# Shaping a minibinder against a PIN domain protein

The target was a PIN domain-containing protein from Candidatus Gottesmanbacteria, or possibly one domain of it.

Target sequence: MTSILSGKWVFDSNIFIYFLDQSSPFFEQSKTLFAEIISGKIKAYCGQQNIIEVERILIQRYKRKISETIPKMKILIKEFSFWVLTPFPYTIKTFHSLVPSIKPGGDFFDYYLAATMLDNGIDRIFTVNTKDFSNIKEIEAVNPFV

Starting design: EREREERRRELRKLREAKVKYIAKYVRSDDPAEAKAAKVKLSRITKKLRELLREQEEEEKRGRRRGRRRRRR

Backbone model:
Amino acid sequence: MTSILSGKWVFDSNIFIYFLDQSSPFFEQSKTLFAEIISGKIKAYCGQQNIIEVERILIQRYKRKISETIPKMKILIKEFSFWVLTPFPYTIKTFHSLVPSIKPGGDFFDYYLAATMLDNGIDRIFTVNTKDFSNIKEIEAVNPFV
Amino acid sequence: EREREERRRELRKLREAKVKYIAKYVRSDDPAEAKAAKVKLSRITKKLRELLREQEEEEKRGRRRGRRRRRR
Repeated sequence: MTSILSGKWVFDSNIFIYFLDQSSPFFEQSKTLFAEIISGKIKAYCGQQNIIEVERILIQRYKRKISETIPKMKILIKEFSFWVLTPFPYTIKTFHSLVPSIKPGGDFFDYYLAATMLDNGIDRIFTVNTKDFSNIKEIEAVNPFV
Repeated sequence: EREREERRRELRKLREAKVKYIAKYVRSDDPAEAKAAKVKLSRITKKLRELLREQEEEEKRGRRRGRRRRRR
């Protein structure tokens, strides 16, 4: 990884999944990306909703046990020292200011994540689905694997 | 110098190992394998902390030498 990916980044749920599924097409690249958190080049953030979505995917799609998945996700977040972003009481207003730009079929929860990010002063996100954020001018979405 | 180069190389290897064992711990379906990965992770984290502390102390010594040159 080069220094152009340094600094503060939110990790979207799909970035975690590539790291946690060794059969995924970007597994090796995800390991390199996560090593940059340990080195300090990346200041890593995620939303509470990203944690929930990763847990849901692991349990429902990968058929992992709830009793094992929850504690293991806590360890992952702790060991990489992720800053977990939470919405504020006013984040719904930020969300409503963004949502008029949503494309047909767009995911409201991607927009809620964006609102949470902005209210916490973070405007950059790693995601493989950069198109999901393309109409939100305040957000820089980057696919770190290309 | 050779000692600084060796520490930098070891730091890189420990960071890569830490990533590997976090992934093994979280991915594993086998409790024994997960436990072994967690033990290795703890040991790696301790060594990494030790080496980073040594690096910080060396950097502080460099700052003190530079500060003494400038102060009169």

All structures and outcomes described here were predicted by computer, and none was measured in an experiment.

The 72-residue binder met the target mainly through its first helix. Binder V19, I22, A23 and V26 covered a hydrophobic surface that included target F19, L20, F34, L76 and F80. Polar target residues, among them Q22, K31, R64, K72 and E79, completed the site. Each trial modified the best design so far, called the parent, and its replacements were carried forward only if it ranked better.

## 1. V19A and V26D

In helix 1, binder V19 rested against target F19, K31, F34, A35 and F80, and V26 against target L20, K72 and L76. The variant ranked far worse and could not be placed reliably. Shrinking one hydrophobic side chain and charging another probably undermined the central packing.

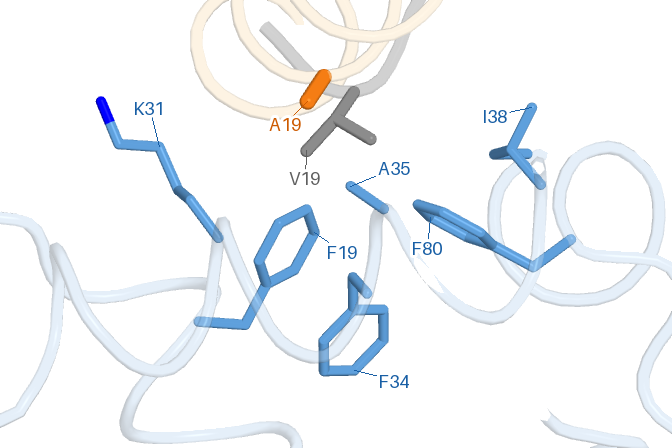
V19A overlaid on the parent's pose, with the old side chain gray, the new one orange and target residues, including F19, F34 and F80, blue. Dashes in these pictures mark polar contacts in a single prediction; the discussion ignores those that don't recur across predictions.

## 2. V19I and D29R

Binder V19 occupied the same hydrophobic patch, while loop residue D29 grazed target R64. The pair was expected to reduce affinity. I19 reached target I38 but lost K31, F34 and F80, and R29 brought positive charge beside target R64. Poorer fit, repulsion or both could have been responsible.

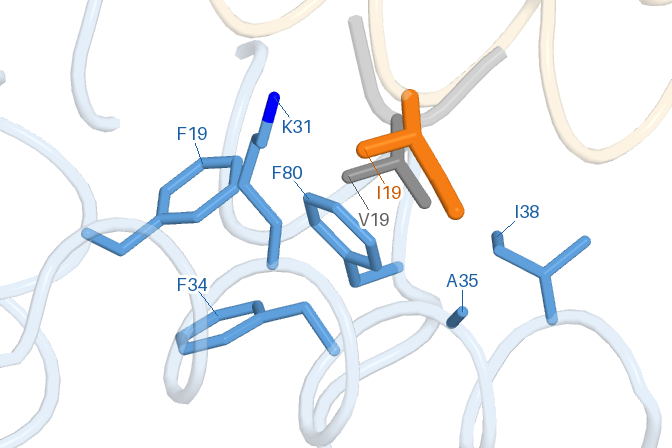
V19I among target F19, A35, I38 and F80.

## 3. K18H and A34Q

Binder K18 touched target I38 and formed a salt bridge with E79; A34, in helix 2, brushed target K72. These replacements were expected to hurt greatly, and no dependable pose emerged. Histidine, shorter and mostly neutral, may have failed to stand in for lysine.

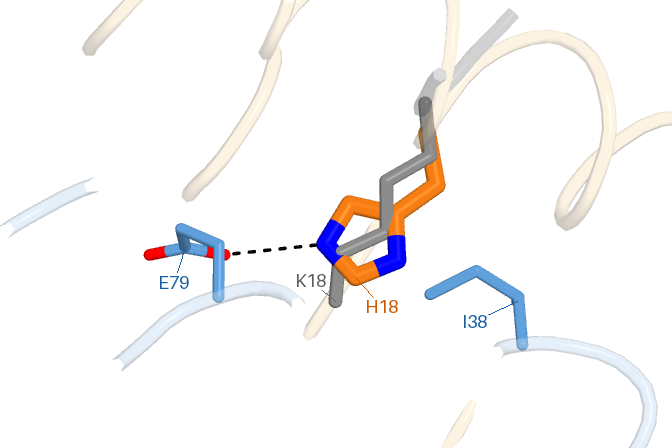
K18H beside target I38 and E79.

## 4. K24D and R27D

Near the end of helix 1, binder K24 had no stable contact, while R27 touched target L20, Q22 and F27 and made a backbone hydrogen bond with R64. The variant ranked better and became the parent. D27 kept target L20 and a hydrogen bond to Q22, and D24 grazed Q22. Binder I22 and A23 gained target F19 and F27, respectively. Less positive charge near target R64 may have let the helix settle.

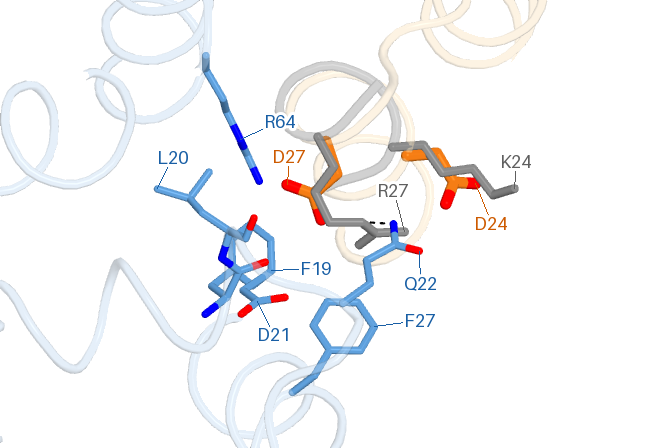
R27D and K24D near target L20, Q22, F27 and R64.

## 5. V26L

Binder V26 now touched target L20 and K72. Leucine left the ranking about the same, so the parent stayed. L26 reached target L76, and binder A23 and D24 gained hydrogen bonds to target Q22. Binder D27 exchanged its L20 contact and Q22 hydrogen bond for a salt bridge with target R64. Gains and losses apparently balanced.

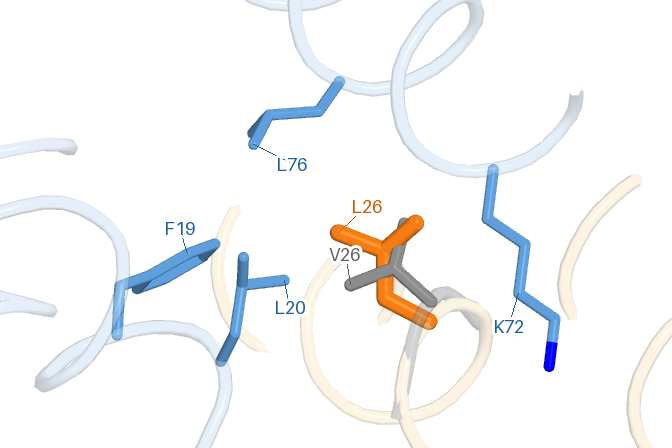
V26L among target L20, K72 and L76.

## 6. D24F and V26W

Binder D24 lightly touched target Q22, and V26 lay against target L20 and K72. The aromatic pair was expected to reduce affinity sharply. No reliable placement was found, possibly because tryptophan was too bulky for a space that accepted leucine, although F24 could also have contributed.

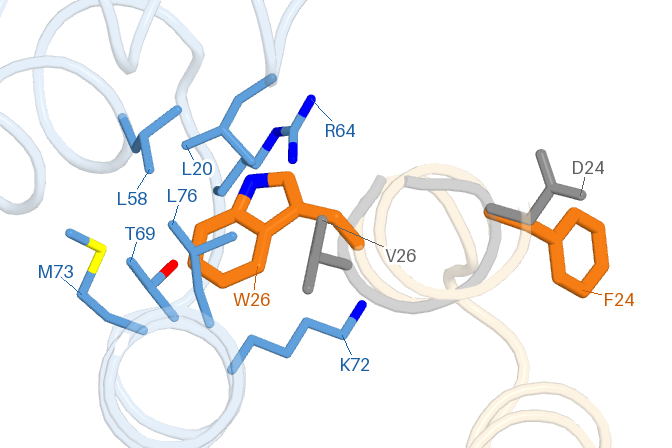
V26W and D24F, with target L20, R64, K72 and L76.

## 7. V26A and D27K

Binder V26 and D27 both contacted target L20, and D27 hydrogen-bonded to target Q22. This variant ranked far worse. K27 preserved that bond but lost L20, A26 only skimmed the surface, and binder A23 lost target F27. Thinner packing and positive charge near target R64 were both plausible causes.

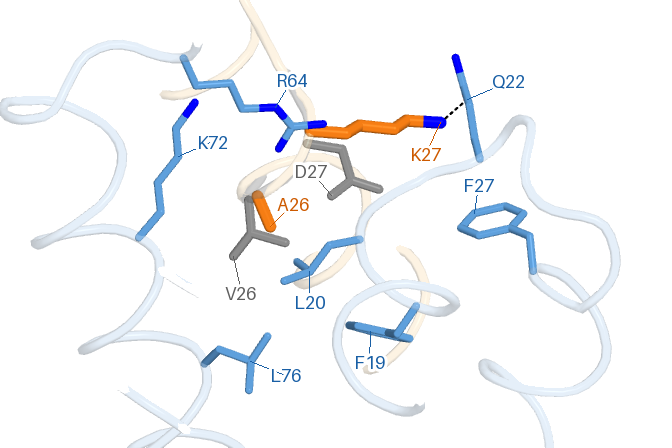
D27K and V26A near target L20, Q22, R64 and K72.

## 8. Y25H and L41M

Binder Y25 leaned on target K72 and I75, while L41, in helix 2, met target E79. The replacements were expected to hurt substantially, and the pose became uncertain. Histidine may have offered too little nonpolar surface, but its effect was not separated from methionine's.

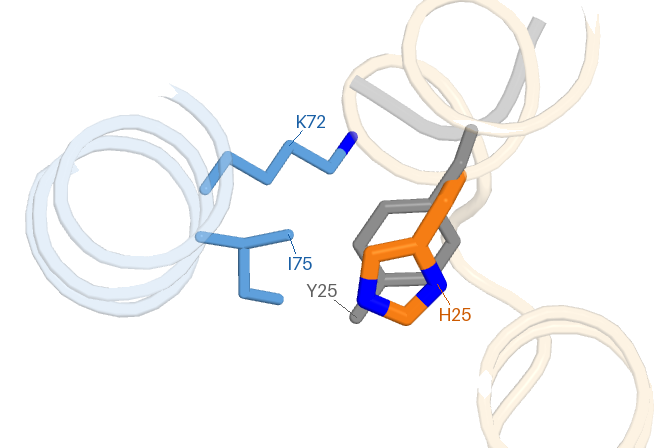
Y25H beside target K72 and I75.

## 9. S28E and L48V

Binder loop residue S28 made a backbone hydrogen bond with target K72, and L48, in helix 2, grazed target I38. The pair ranked far worse, with no trustworthy pose. Glutamate might have reshaped the loop, or valine, a poorer helix former, might have unsettled helix 2.

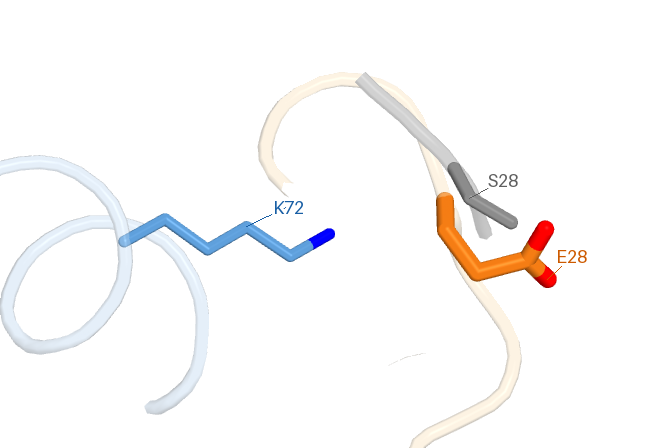
S28E beside target K72.

## 10. R15G and D27S

In helix 1, binder R15 contacted target I38 and S39, while D27 contacted target L20 and Q22. Predicted affinity was essentially unchanged, and the parent stayed. G15 retained little contact, but S27 preserved aspartate's interactions, and binder A23 and V26 gained target K31 and F19, respectively. Negative charge at position 27 therefore seemed dispensable.

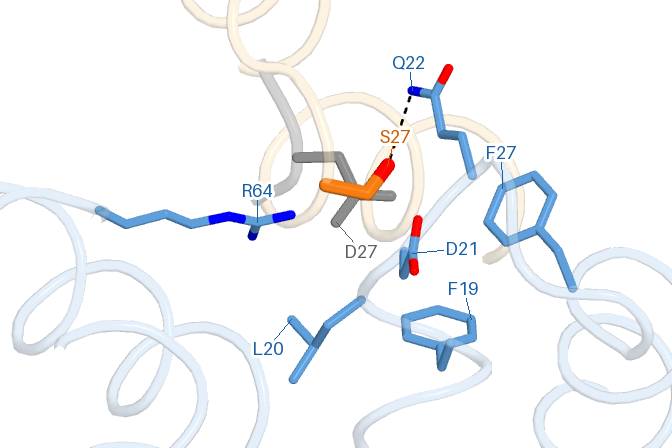
D27S near target L20, Q22 and R64.

## 11. K20S and V26L

Binder K20, in helix 1, lacked a steady partner, and V26 touched target L20 and K72. The combination was expected to enhance affinity and became the parent. S20 hydrogen-bonded to target K31, L26 added target L76, and binder D27 again shifted toward target R64. Because V26L alone had been neutral, K20S appeared to make the difference, alone or with leucine, perhaps by exchanging repulsion between lysines for a hydrogen bond.

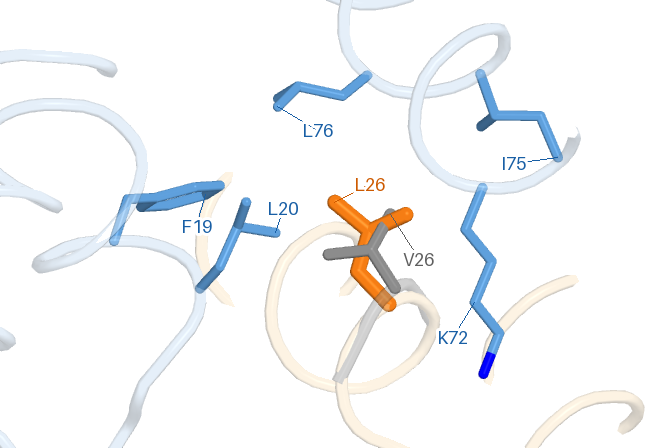
V26L among target L20, K72, I75 and L76.

## 12. E16V and D24N

In helix 1, binder E16 had no lasting contact, while D24 now hydrogen-bonded to target Q22. The variant ranked worse. N24 kept the bond and V16 found no partner, so the contacts did not explain the result.

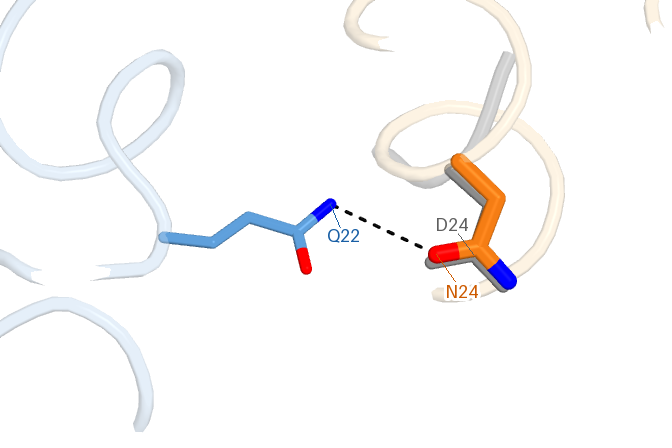
D24N beside target Q22.

## 13. S20Q and I22F

Binder S20 hydrogen-bonded to target K31, and I22 sat against target F19, E79 and F80. Together the replacements were expected to hurt. Q20 added a bond to target Q22, while F22 gained target I75 and L76 but left F19. Binder D27 and L41 also lost packing. The larger side chains may have displaced the helix.

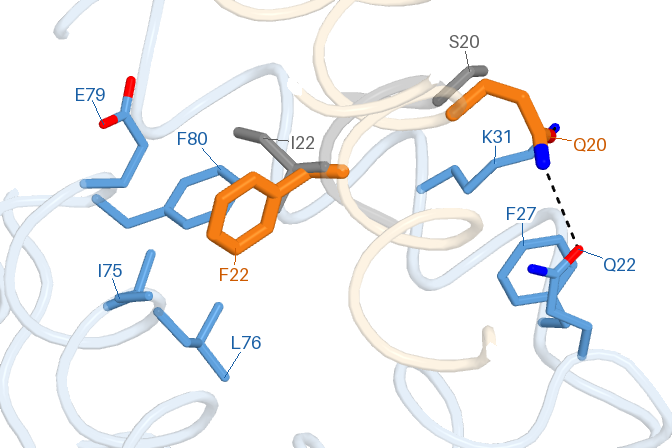
I22F and S20Q near target Q22, K31, L76 and F80.

## 14. E16M and D29S

Neither binder E16 nor D29 held a steady contact in this parent. The pair was expected to help, and both replacements were carried forward. M16 lay against target K31 and T32, while S29 remained free. Methionine's flexible, nonpolar chain plausibly extended the interface, though the loop change could also have mattered.

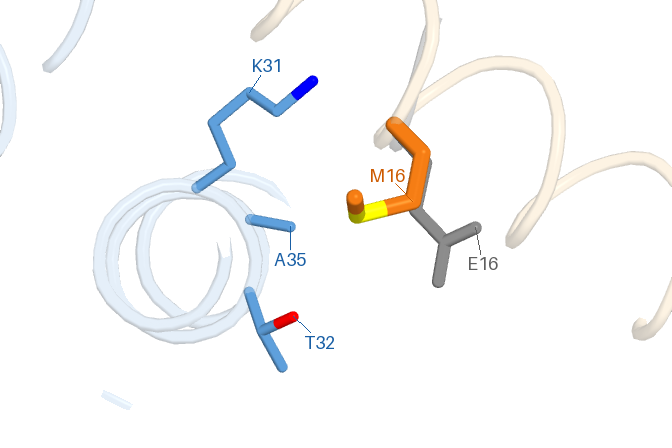
E16M near target K31, T32 and A35.

## 15. R15I and L41K

Binder R15 touched target I38 and S39, and L41 now only brushed target E79. The variant ranked worse, even though I15 added target A35 and K41 formed a salt bridge with E79. Losing leucine may have disturbed packing between the binder's helices.

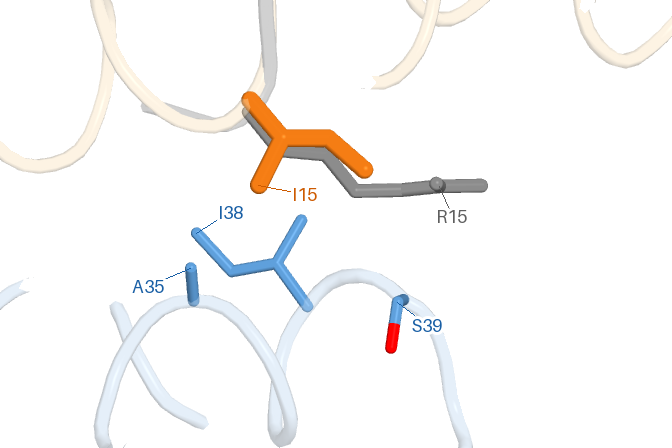
R15I beside target A35, I38 and S39.

## 16. K18Y

Binder K18 rested on target I38. This single replacement was expected to reduce affinity greatly. Y18 kept that contact and hydrogen-bonded to target E79, so lost contacts were no explanation. Lysine's positive charge near E79 may have mattered, consistent with trial 3.

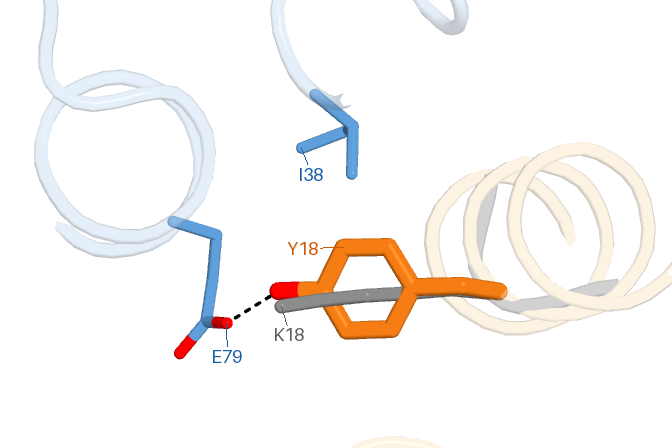
K18Y beside target I38 and E79.

## 17. R15I and R49E

Binder R15 met target I38 and S39, while R49, in helix 2, had no stable contact. The ranking held about level, and the parent stayed. I15 again added target A35, binder R12 gained a salt bridge with target E36, and binder M16 lost target T32. This suggested that L41K had been the liability in trial 15, unless R49E compensated here.

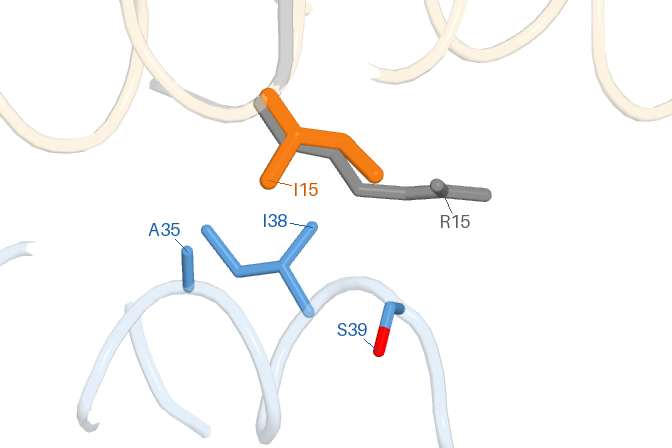
R15I with target A35, I38 and S39.

## 18. L51A

Binder L51, in helix 2, had no steady contact with the target. The variant ranked better and was kept. A51 made no steady contact either, leaving the gain unexplained by the interface.

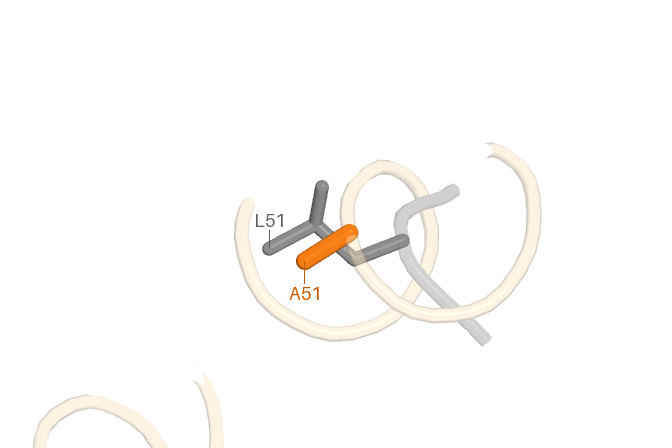
L51A, with no target residue close enough to draw.

## What the target wants from a binder

The best design came from trial 18 and ranked far better than the start, with a confidently predicted interface. It carried E16M, K20S, K24D, V26L, R27D, D29S and L51A.

Final design: EREREERRRELRKLRMAKVSYIADYLDSSDPAEAKAAKVKLSRITKKLREALREQEEEEKRGRRRGRRRRRR

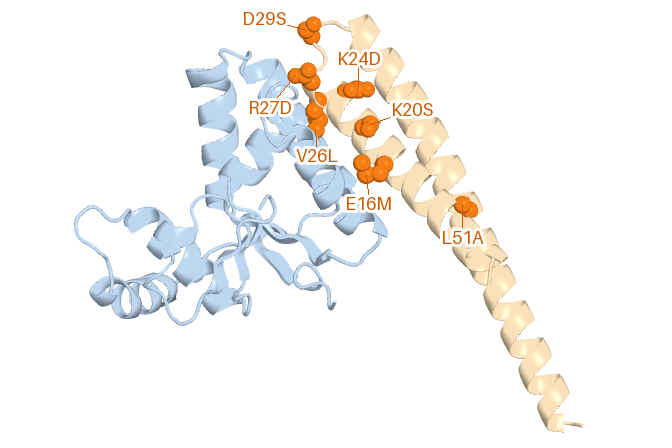
The final complex, with the target pale blue, the binder pale orange and side chains that differ from the start as orange spheres.

The predictions favored a helix with closely fitted aliphatic side chains: binder V19, I22, A23 and valine or leucine at 26, covering target F19, L20, F27, F34 and F80. At the edges, binder Y25 lay on target I75, and M16 on target K31 and T32.

Around that core, they favored lysine at binder position 18 near target E79, serine at 20 for target K31, aspartate at 24 for target Q22, and a short polar residue at 27 near Q22 and R64. Binder S28 kept its backbone bond to target K72, while position 15 appeared tolerant.

The predictions disfavored variants with shrunken, charged or aromatic replacements in the core, positive charge near target R64, or loss of binder K18, although most of this evidence came from paired replacements. Extra contacts alone did not ensure a better ranking.